# Side-chain substitutions in an antibody Fv modelled against the ORP11 PH domain

The target was the PH domain of human oxysterol-binding protein-related protein 11 (ORP11).

Target sequence: MENVYGYLMKYTNLVTGWQYRFFVLNNEAGLLEYFVNEQSRNQKPRGTLQLAGAVISPSDEDSHTFTVNAASGEQYKLRATDAKERQHWVSRLQICTQ

Starting Fv (heavy chain H: and light chain L:, each numbered sequentially): VH: EVQLVQSGAEVKKPGASVKVSCKASGYTFTRYGIHWVRQAPGQGLEWIGGIFPVEGKTVYRRKFQGRVTMTADTSTSTVYMELSSLRSEDTAVYYCARTPDYGSLGVWGQGTLVTVSS VL: DVQVTQSPSSLSASVGDRVTITCRSSQSVLSKDGYDKLSWYLHKPGKAPQLLIYEASTRASGVPDRFSGSGSGTDFTLTISSLQPEDFATYYCMQHASSPITFGQGTKVEIK

Structure prediction before any mutation:
């Protein structure tokens, strides 16, 4: 299964709001990693989330937003460009939650 | 080139309102939030609030809630800040600034002087 | 509200001097993602503020390498290793770890 990568918006906090980050799904390691931008993807990830046991939840309020709730308790609140992109990410991430 | 261009200087009387515009160019307008910061004469920088154009969501500093309204027009890539019930202490240069990819204010408009005098 | 306090309020220095400005936050600005939500700005009269340093120590694009930032948590430092004529300005630290965004009171750097 091919790795998924691309830009998503990530919610940071109430003050600074949504920020674009470059996400990489590493299927082999079961990790969701993100970087400030695509150019930095060869450096240390800005953040890493273990997907085993995670819960992936599409938003009921819009067609673009979803959350990744790691077993650790860490959460990424993410937004795709459109519903098709959200569905693609959600389906691929859910495979890794086993 | 990323630019934020603000409307021109305003002179207002106490009790009036002012609406300052901030036109964005050189990037995808809906991708970033816009914040407003002011500097009164002899004072430091003071954050007023911000708007996130995709959702139209706003966050305002408590002291400005009830007097400030921020709006976005995606068709013109323009953000507006309206401050009502003006007082002499609202005299300041008002800046708009874009949130960068890492949550800090990286690109600023040129500033708009608002003078409130009787 | 998170208070950020700068020291000194002003200083005079000569071209070539090393300049150090400190910023103290009343609460930690280190977020759970491991990054300090503290930035440094340069502001000259009649011009827009310019971002110098973000996340405590990362230099913004196009900023000369004589500017550096350090610190974590509550205590932060901006250093100008060799002051240049164009560096006289007022410098501000800013935290955005929590609402509201708050700025230090500023440090005016004057060239002798």
């Amino acid at each position: 299964m091919e790795n998924v990568y691309g830009y998503l918006m990530k919610y940071t906090n109430l003050v600074t709001g949504w920020q674009y980050r470059f996400f990489v799904l590493n299927n082999e390691a079961g990790l969701l990693e993100y970087f400030v931008n695509e150019q930095s993807r060869n450096q240390k990830p800005r953040g890493t989330l273990q997907l085993a046991g995670a819960v992936i939840s599409p938003s009921d309020e819009d067609s673009h937003t979803f959350t990744v709730n790691a077993a650790s308790g860490e959460q990424y609140k993410l937004r795709a460009t459109d519903a098709k992109e959200r569905q693609h990410w959600v389906s691929r991430l859910q495979i890794c939650t086993q | 080139e990323v630019q934020l261009v603000q409307s021109g200087a305003e002179v207002k009387k106490p009790g009036a309102s002012v609406k300052v515009s901030c036109k964005a160019s050189g990037y995808t307008f809906t991708r970033y939030g816009i914040h407003w910061v002011r500097q009164a004469p002899g004072q430091g920088l003071e954050w007023i609030g911000g708007i996130f154009p995709v959702e139209g969501k706003t966050v305002y500093r408590r002291k400005f809630q009830g007097r400030v309204t921020m709006t976005a027009d995606t068709s013109t890539s323009t953000v507006y800040m309206e401050l009502s019930s003006l007082r002499s202490e609202d005299t300041a240069v008002y800046y708009c600034a874009r949130t960068p990819d890492y949550g800090s204010l990286g690109v600023w408009g040129q500033g708009t002087l608002v003078t409130v005098s009787s | 509200d998170v208070q950020v306090t700068q020291s000194p309020s002003s200083l005079s220095a000569s071209v070539g001097d090393r300049v150090t400005i400190t910023c103290r936050s009343s609460q930690s600005v280190l977020s759970k993602d491991g990054y300090d939500k503290l930035s440094w700005y340069l502001h000259k009269p009649g011009k827009a503020p310019q971002l110098l340093i973000y996340e405590a120590s990362t230099r913004a694009s196009g900023v000369p390498d004589r500017f550096s930032g350090s610190g974590s948590g509550t205590d932060f430092t901006l250093t100008i290793s060799s002051l240049q004529p164009e560096d006289f300005a007022t410098y501000y630290c800013m935290q955005h770890a929590s609402s509201p965004i708050t700025f230090g009171q500023g440090t005016k750097v004057e060239i002798k």

All structures here were predicted, and every statement about binding was computed from them rather than measured.

## 1. Position H:101

The first mutant changed D to V at position H:101 in CDR-H3 and was predicted to diminish binding relative to the starting Fv, which remained the baseline. The aspartate residue had formed a backbone hydrogen bond with target R21. The mutant could not be placed reliably on the target, so the cause was uncertain, although a β-branched valine may have disfavoured the required loop shape.

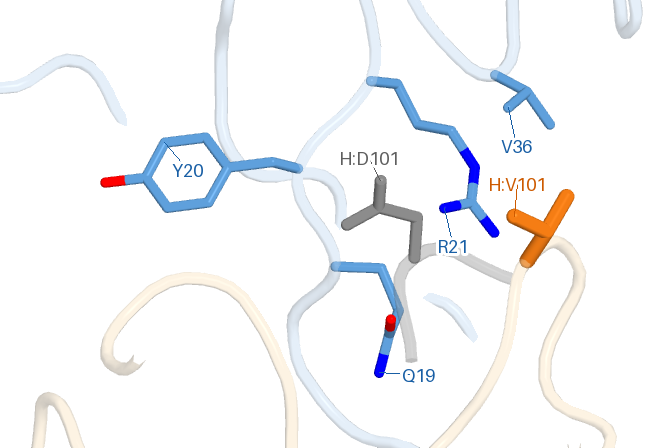
D to V at position H:101, with the old side chain in gray, the new one in orange and target Q19, Y20, R21 and V36 in blue. In every panel, a dashed line is a polar contact in that particular model; only those that persist from model to model count as bonds in the text.

## 2. Position L:99

With S to T at position L:99 in CDR-L3, the Fv was less likely to bind, by the model. Serine had only grazed target V15, and the threonine mutant gave no dependable complex. So light a contact did not explain the cost of an added methyl group.

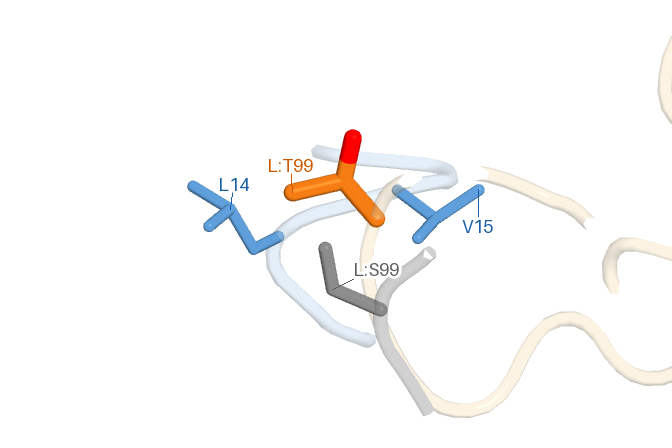
S to T at position L:99, beside target L14 and V15.

## 3. Position H:55

Substituting E to D at position H:55 in CDR-H2 was predicted to boost binding, and this mutant became the baseline. Glutamate had lain against target W18, hydrogen-bonded to it and formed a salt bridge with target R79. Aspartate kept only the hydrogen bond. However, H:V54 now met target W18, framework H:W47 met target V15, and H:R31 hydrogen-bonded to target Y20. The shorter acid may have let the surrounding surface sit closer.

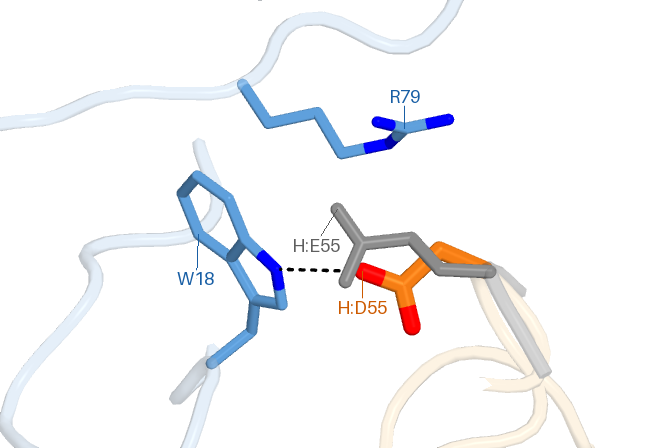
E to D at position H:55, with target W18 and R79.

## 4. Position L:33

The model rated D to E at position L:33 in CDR-L1 as more likely to bind, and the substitution was carried forward. Aspartate's salt bridge with target R46 disappeared, and the longer glutamate lay near target E74, a like charge. These local changes did not account for the gain, though a new contact between L:S99 and target L14 may have contributed.

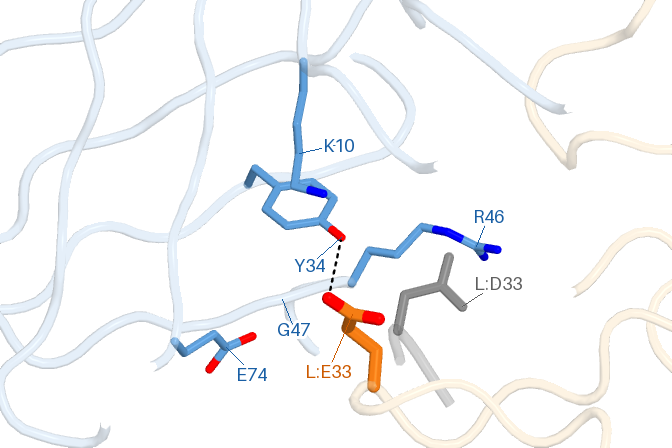
D to E at position L:33, among target K10, Y34, R46 and E74.

## 5. Positions L:33 and L:99

Combining E to D at position L:33 with S to N at position L:99 was predicted to diminish binding greatly. Aspartate regained the salt bridge with target R46, while residue L:99 shifted from target L14 to V15. L:H96 gained contact with target T16, but H:W47, H:V59 and L:A97 lost their hold on target V15, L14 and N13, respectively. The reversion alone would merely have restored mutant 3, so asparagine probably added to the loss.

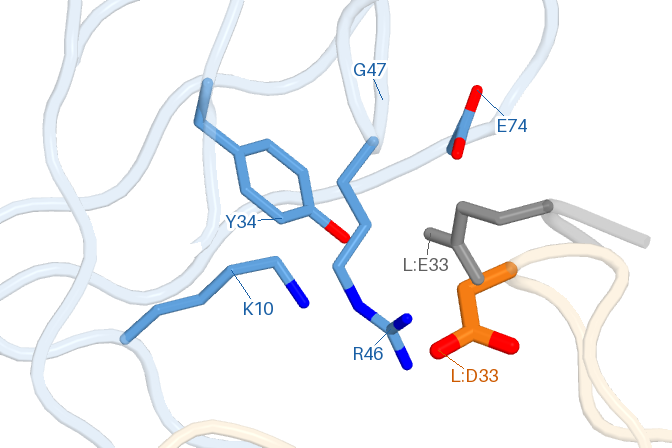
E to D at position L:33, with target Y34, R46 and E74.

## 6. Positions H:52 and L:99

A mutant carrying F to L at position H:52 and S to I at position L:99 was far less likely to bind, by the model. In the baseline, the phenylalanine had covered target T16 and G17, and the serine had rested on target L14. No trustworthy arrangement emerged for the mutant. A flat ring plausibly suited the exposed backbone at glycine, but the two effects could not be separated.

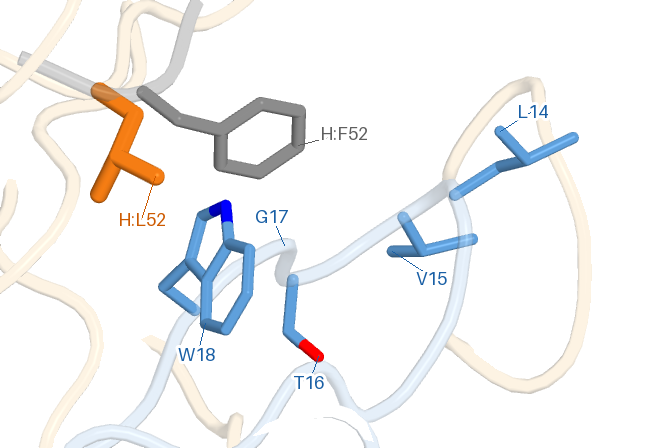
F to L at position H:52, alongside target L14 through W18.

## 7. Positions H:54 and L:33

Together, V to M at position H:54 and E to Q at position L:33 sharply diminished predicted binding. Valine in CDR-H2 had contacted target W18 and R79, whereas methionine reached target M9. Glutamine replaced the like-charge pairing at target E74 with a hydrogen bond, and H:D55 gained a salt bridge to target R79. Against this, H:F52 moved from target T16 and G17 to M9 and W18, and H:R31 lost its hydrogen bond to target Y20. That rearrangement may have outweighed the new polar contacts.

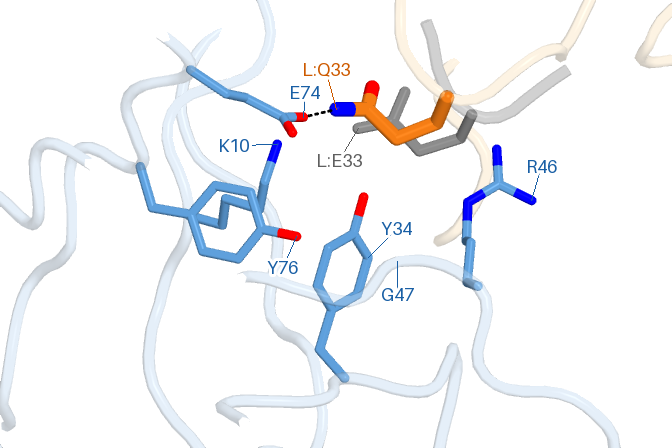
E to Q at position L:33, near target Y34, R46, E74 and Y76.

## 8. Position H:102

Changing Y to T at position H:102 in CDR-H3 left predicted binding essentially unchanged, and the baseline was retained. Tyrosine had leaned on target V36 and R46, while threonine only brushed target Q19. Either the ring contributed little or a new contact between L:H96 and target T16 offset its loss.

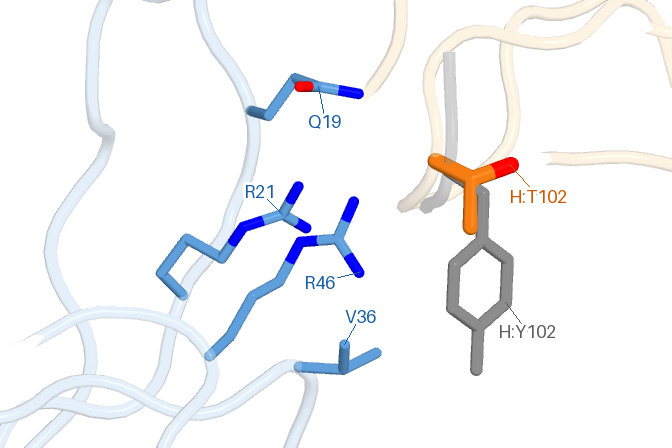
Y to T at position H:102, with target Q19, R21, V36 and R46.

## 9. Position L:55

The substitution E to W at position L:55 in CDR-L2 was predicted to diminish binding severely. Glutamate had formed a salt bridge with target R46, which a bulky, neutral indole could not supply. The mutant's binding mode was unresolved, leaving lost charge pairing and crowding as possible causes.

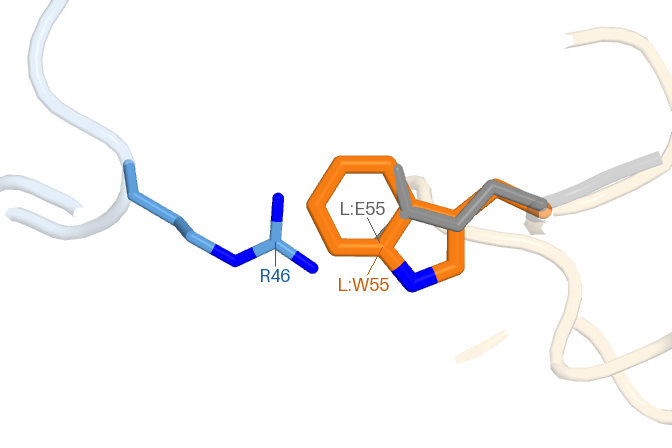
E to W at position L:55, laid onto the baseline's pose beside target R46.

## 10. Position H:55

By the model, D to L at position H:55 made the Fv much less likely to bind. Aspartate had hydrogen-bonded to target W18, and the leucine mutant had no well-defined position on the target. Leucine has a similar branched shape but no side-chain acceptor, suggesting that this site needed polarity despite its aromatic neighbour.

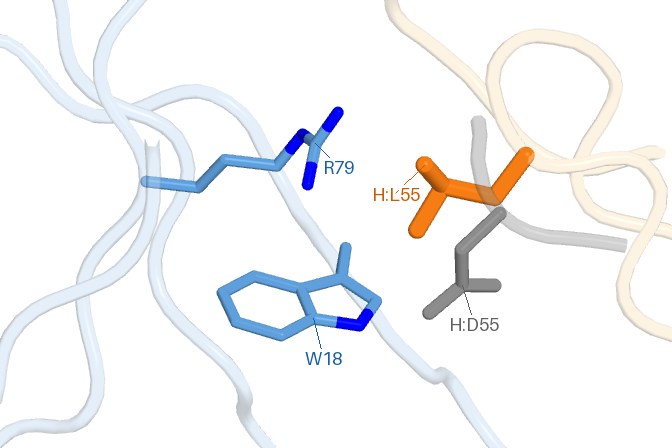
D to L at position H:55, next to target W18 and R79.

## 11. Positions L:32 and L:33

Pairing K to D at position L:32 with E to D at position L:33 was predicted to diminish binding substantially. Lysine had made no persistent target contact, and glutamate had sat near target E74. The mutant complex was too uncertain to interpret. Since the drop exceeded a simple return to mutant 3, the charge reversal may have altered the shape or electrostatics of CDR-L1.

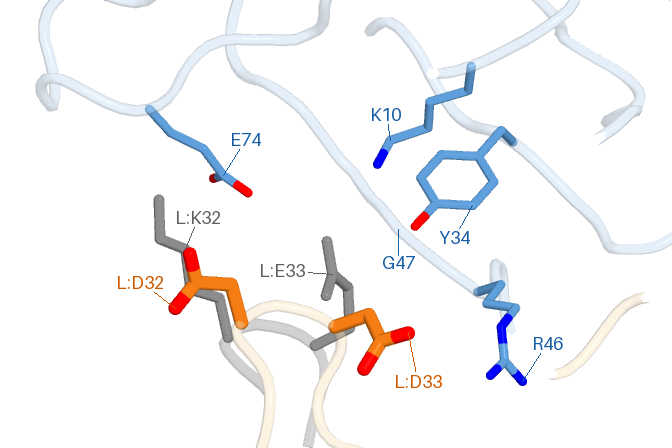
K to D at position L:32 and E to D at position L:33, laid onto the baseline's pose near target K10, Y34, R46 and E74.

## 12. Positions H:31 and H:100

R to G at position H:31 and P to T at position H:100 jointly boosted predicted binding, and both entered the baseline. Arginine in CDR-H1 had rested against and hydrogen-bonded to target Y20, whereas glycine only skimmed target M9, W18 and Y20. In CDR-H3, threonine scarcely reached target Q19, like proline before it. H:V54 gained contact with target M9, and H:V59 left target L14. The contacts did not explain the improvement, and neither substitution could be credited alone.

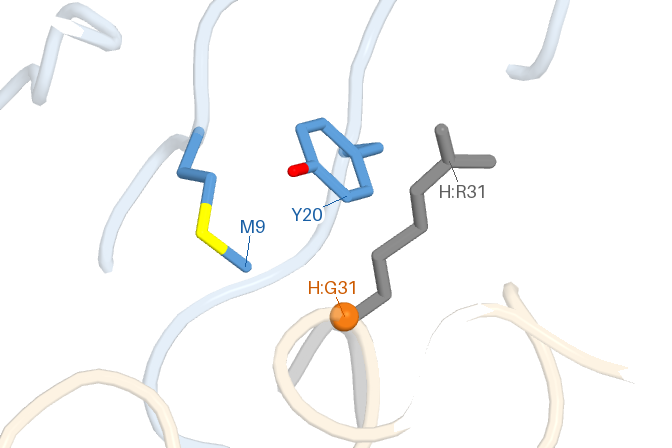
R to G at position H:31, with target M9 and Y20.

## 13. Position H:103

The mutant with G to N at position H:103 in CDR-H3 was less likely to bind, by the model. Glycine had been at the margin of target T16 and Q19. Asparagine pressed against the former and hydrogen-bonded to the latter, but H:D101 lost its backbone hydrogen bond to target Q19. The new side chain seemed to displace a more useful interaction.

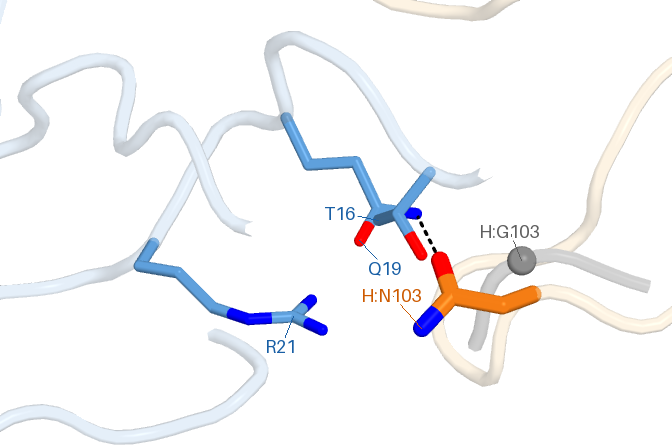
G to N at position H:103, beside target T16, Q19 and R21.

## 14. Position L:99

Introducing S to F at position L:99 was predicted to diminish binding. Serine had made only glancing contact with target V15 in this baseline. Phenylalanine covered target L14 and V15, and H:V59 returned to target L14, but H:H35, H:W47 and H:F52 all lost their packing against target V15. The ring may have drawn that valine out of its heavy-chain pocket.

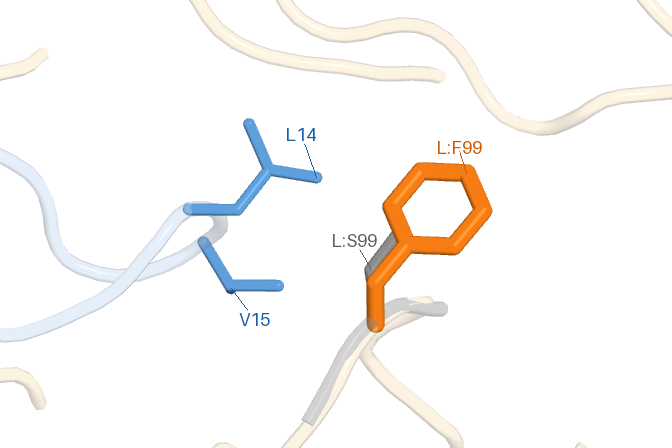
S to F at position L:99, with target L14 and V15.

## 15. Position H:54

After V to I at position H:54, the Fv was about as likely to bind as before, by the model, and valine was kept. Both side chains contacted target M9, W18 and R79. The site apparently accommodated an extra carbon on a β-branched residue without benefiting from it.

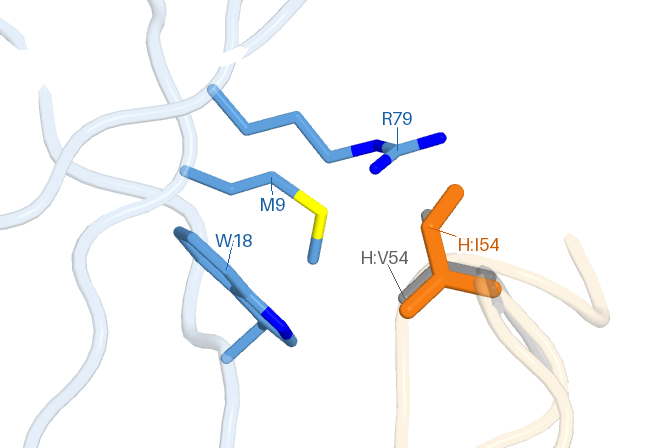
V to I at position H:54, among target M9, W18 and R79.

## 16. Positions H:55 and L:101

Predicted binding was greatly diminished by D to W at position H:55 together with I to V at position L:101. Aspartate had hydrogen-bonded to target W18, and the CDR-L3 isoleucine had flanked target V15. No credible complex was obtained for the mutant. Losing the acid was a plausible cause, given mutant 10, but the smaller valine could also have contributed.

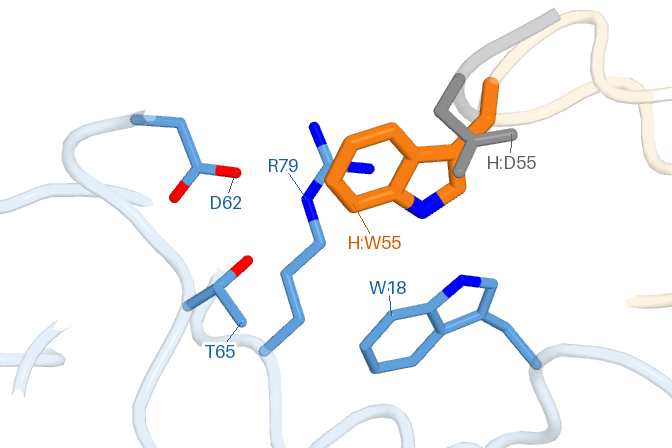
D to W at position H:55, with target W18, D62, T65 and R79.

## 17. Position L:96

H to L at position L:96 in CDR-L3 was predicted to boost binding and was adopted into the baseline. Histidine had only lightly touched target N13, V15 and T16, whereas the leucine residue made a backbone hydrogen bond to target N13. Farther away, L:E33 left target E74, formed a salt bridge with target R46, and both contacted and hydrogen-bonded to target Y34. H:Y102 lost contact with target R46. Leucine's side chain cannot hydrogen-bond, so it probably acted indirectly by reseating the light chain.

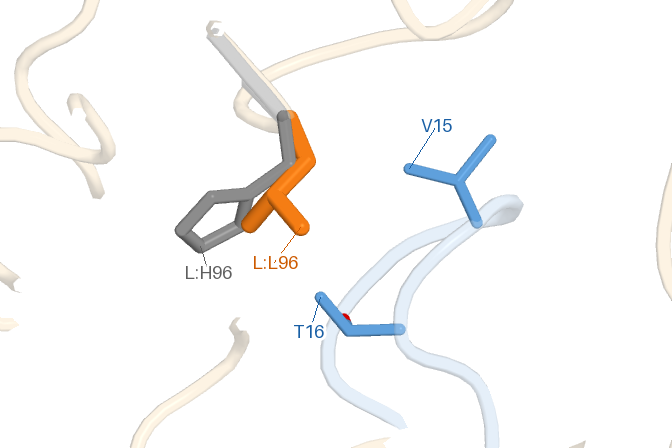
H to L at position L:96, near target V15 and T16.

## 18. Position H:35

With H to Y at position H:35 in CDR-H1, the Fv was far less likely to bind, by the model. Tyrosine preserved histidine's hydrogen bond to the backbone of target V15 but not its packing there. L:L96 and L:A97 lost their backbone hydrogen bonds to target N13, and L:S99 parted from target L14. The longer side chain probably displaced this target loop.

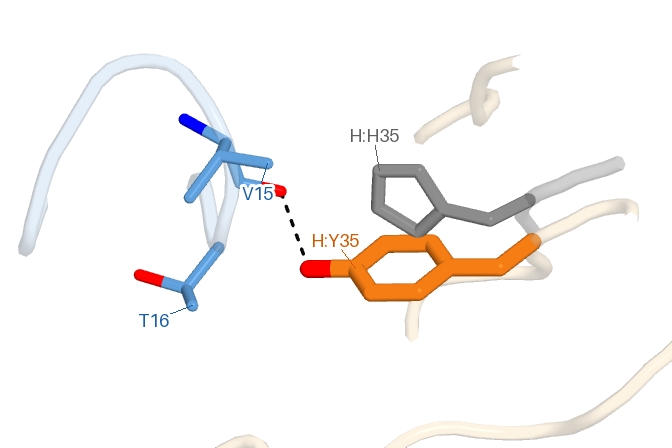
H to Y at position H:35, beside target V15 and T16.

## The final design and the target's preferences

Mutant 17 was the best overall and, by the model, far more likely to bind than the starting Fv. It carried R to G at position H:31, E to D at position H:55, P to T at position H:100, D to E at position L:33 and H to L at position L:96. Its interface was predicted with confidence.

Final sequence: VH: EVQLVQSGAEVKKPGASVKVSCKASGYTFTGYGIHWVRQAPGQGLEWIGGIFPVDGKTVYRRKFQGRVTMTADTSTSTVYMELSSLRSEDTAVYYCARTTDYGSLGVWGQGTLVTVSS VL: DVQVTQSPSSLSASVGDRVTITCRSSQSVLSKEGYDKLSWYLHKPGKAPQLLIYEASTRASGVPDRFSGSGSGTDFTLTISSLQPEDFATYYCMQLASSPITFGQGTKVEIK

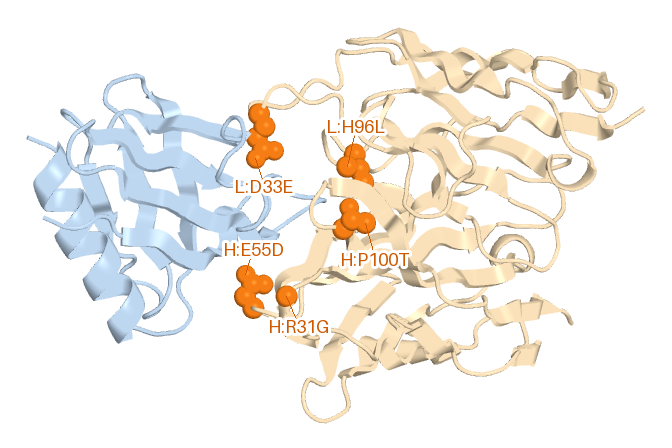
The final complex, with the target in pale blue, the Fv in pale orange and side chains that differ from the start as orange spheres.

The predictions favoured a close fit around the target loop from N13 to G17. H:H35, H:W47, H:F52 and L:I101 enclosed target V15, with the histidine also bonding to its backbone. H:V59 and L:S99 met target L14, while L:L96 and L:A97 made backbone hydrogen bonds to target N13. Leucine was preferred to histidine at L:96, and a small serine fared best at L:99.

Around this core, the predictions favoured acids at particular sites: a short aspartate at H:55 for target W18, glutamate at L:55 for target R46, and glutamate at L:33, which ultimately reached target R21, Y34 and R46. CDR-H3 held target Q19 and R21 through backbone hydrogen bonds involving H:T100 and H:D101. Valine or isoleucine served at H:54, and tyrosine or threonine at H:102.

The predictions argued against larger side chains at H:35, H:103 and L:99, and against hydrophobic replacements for the acids at H:55, H:101 and L:55. They also disfavoured new side-chain contacts that came at the expense of the packing around target V15 or the backbone hydrogen bonds to target N13 and Q19.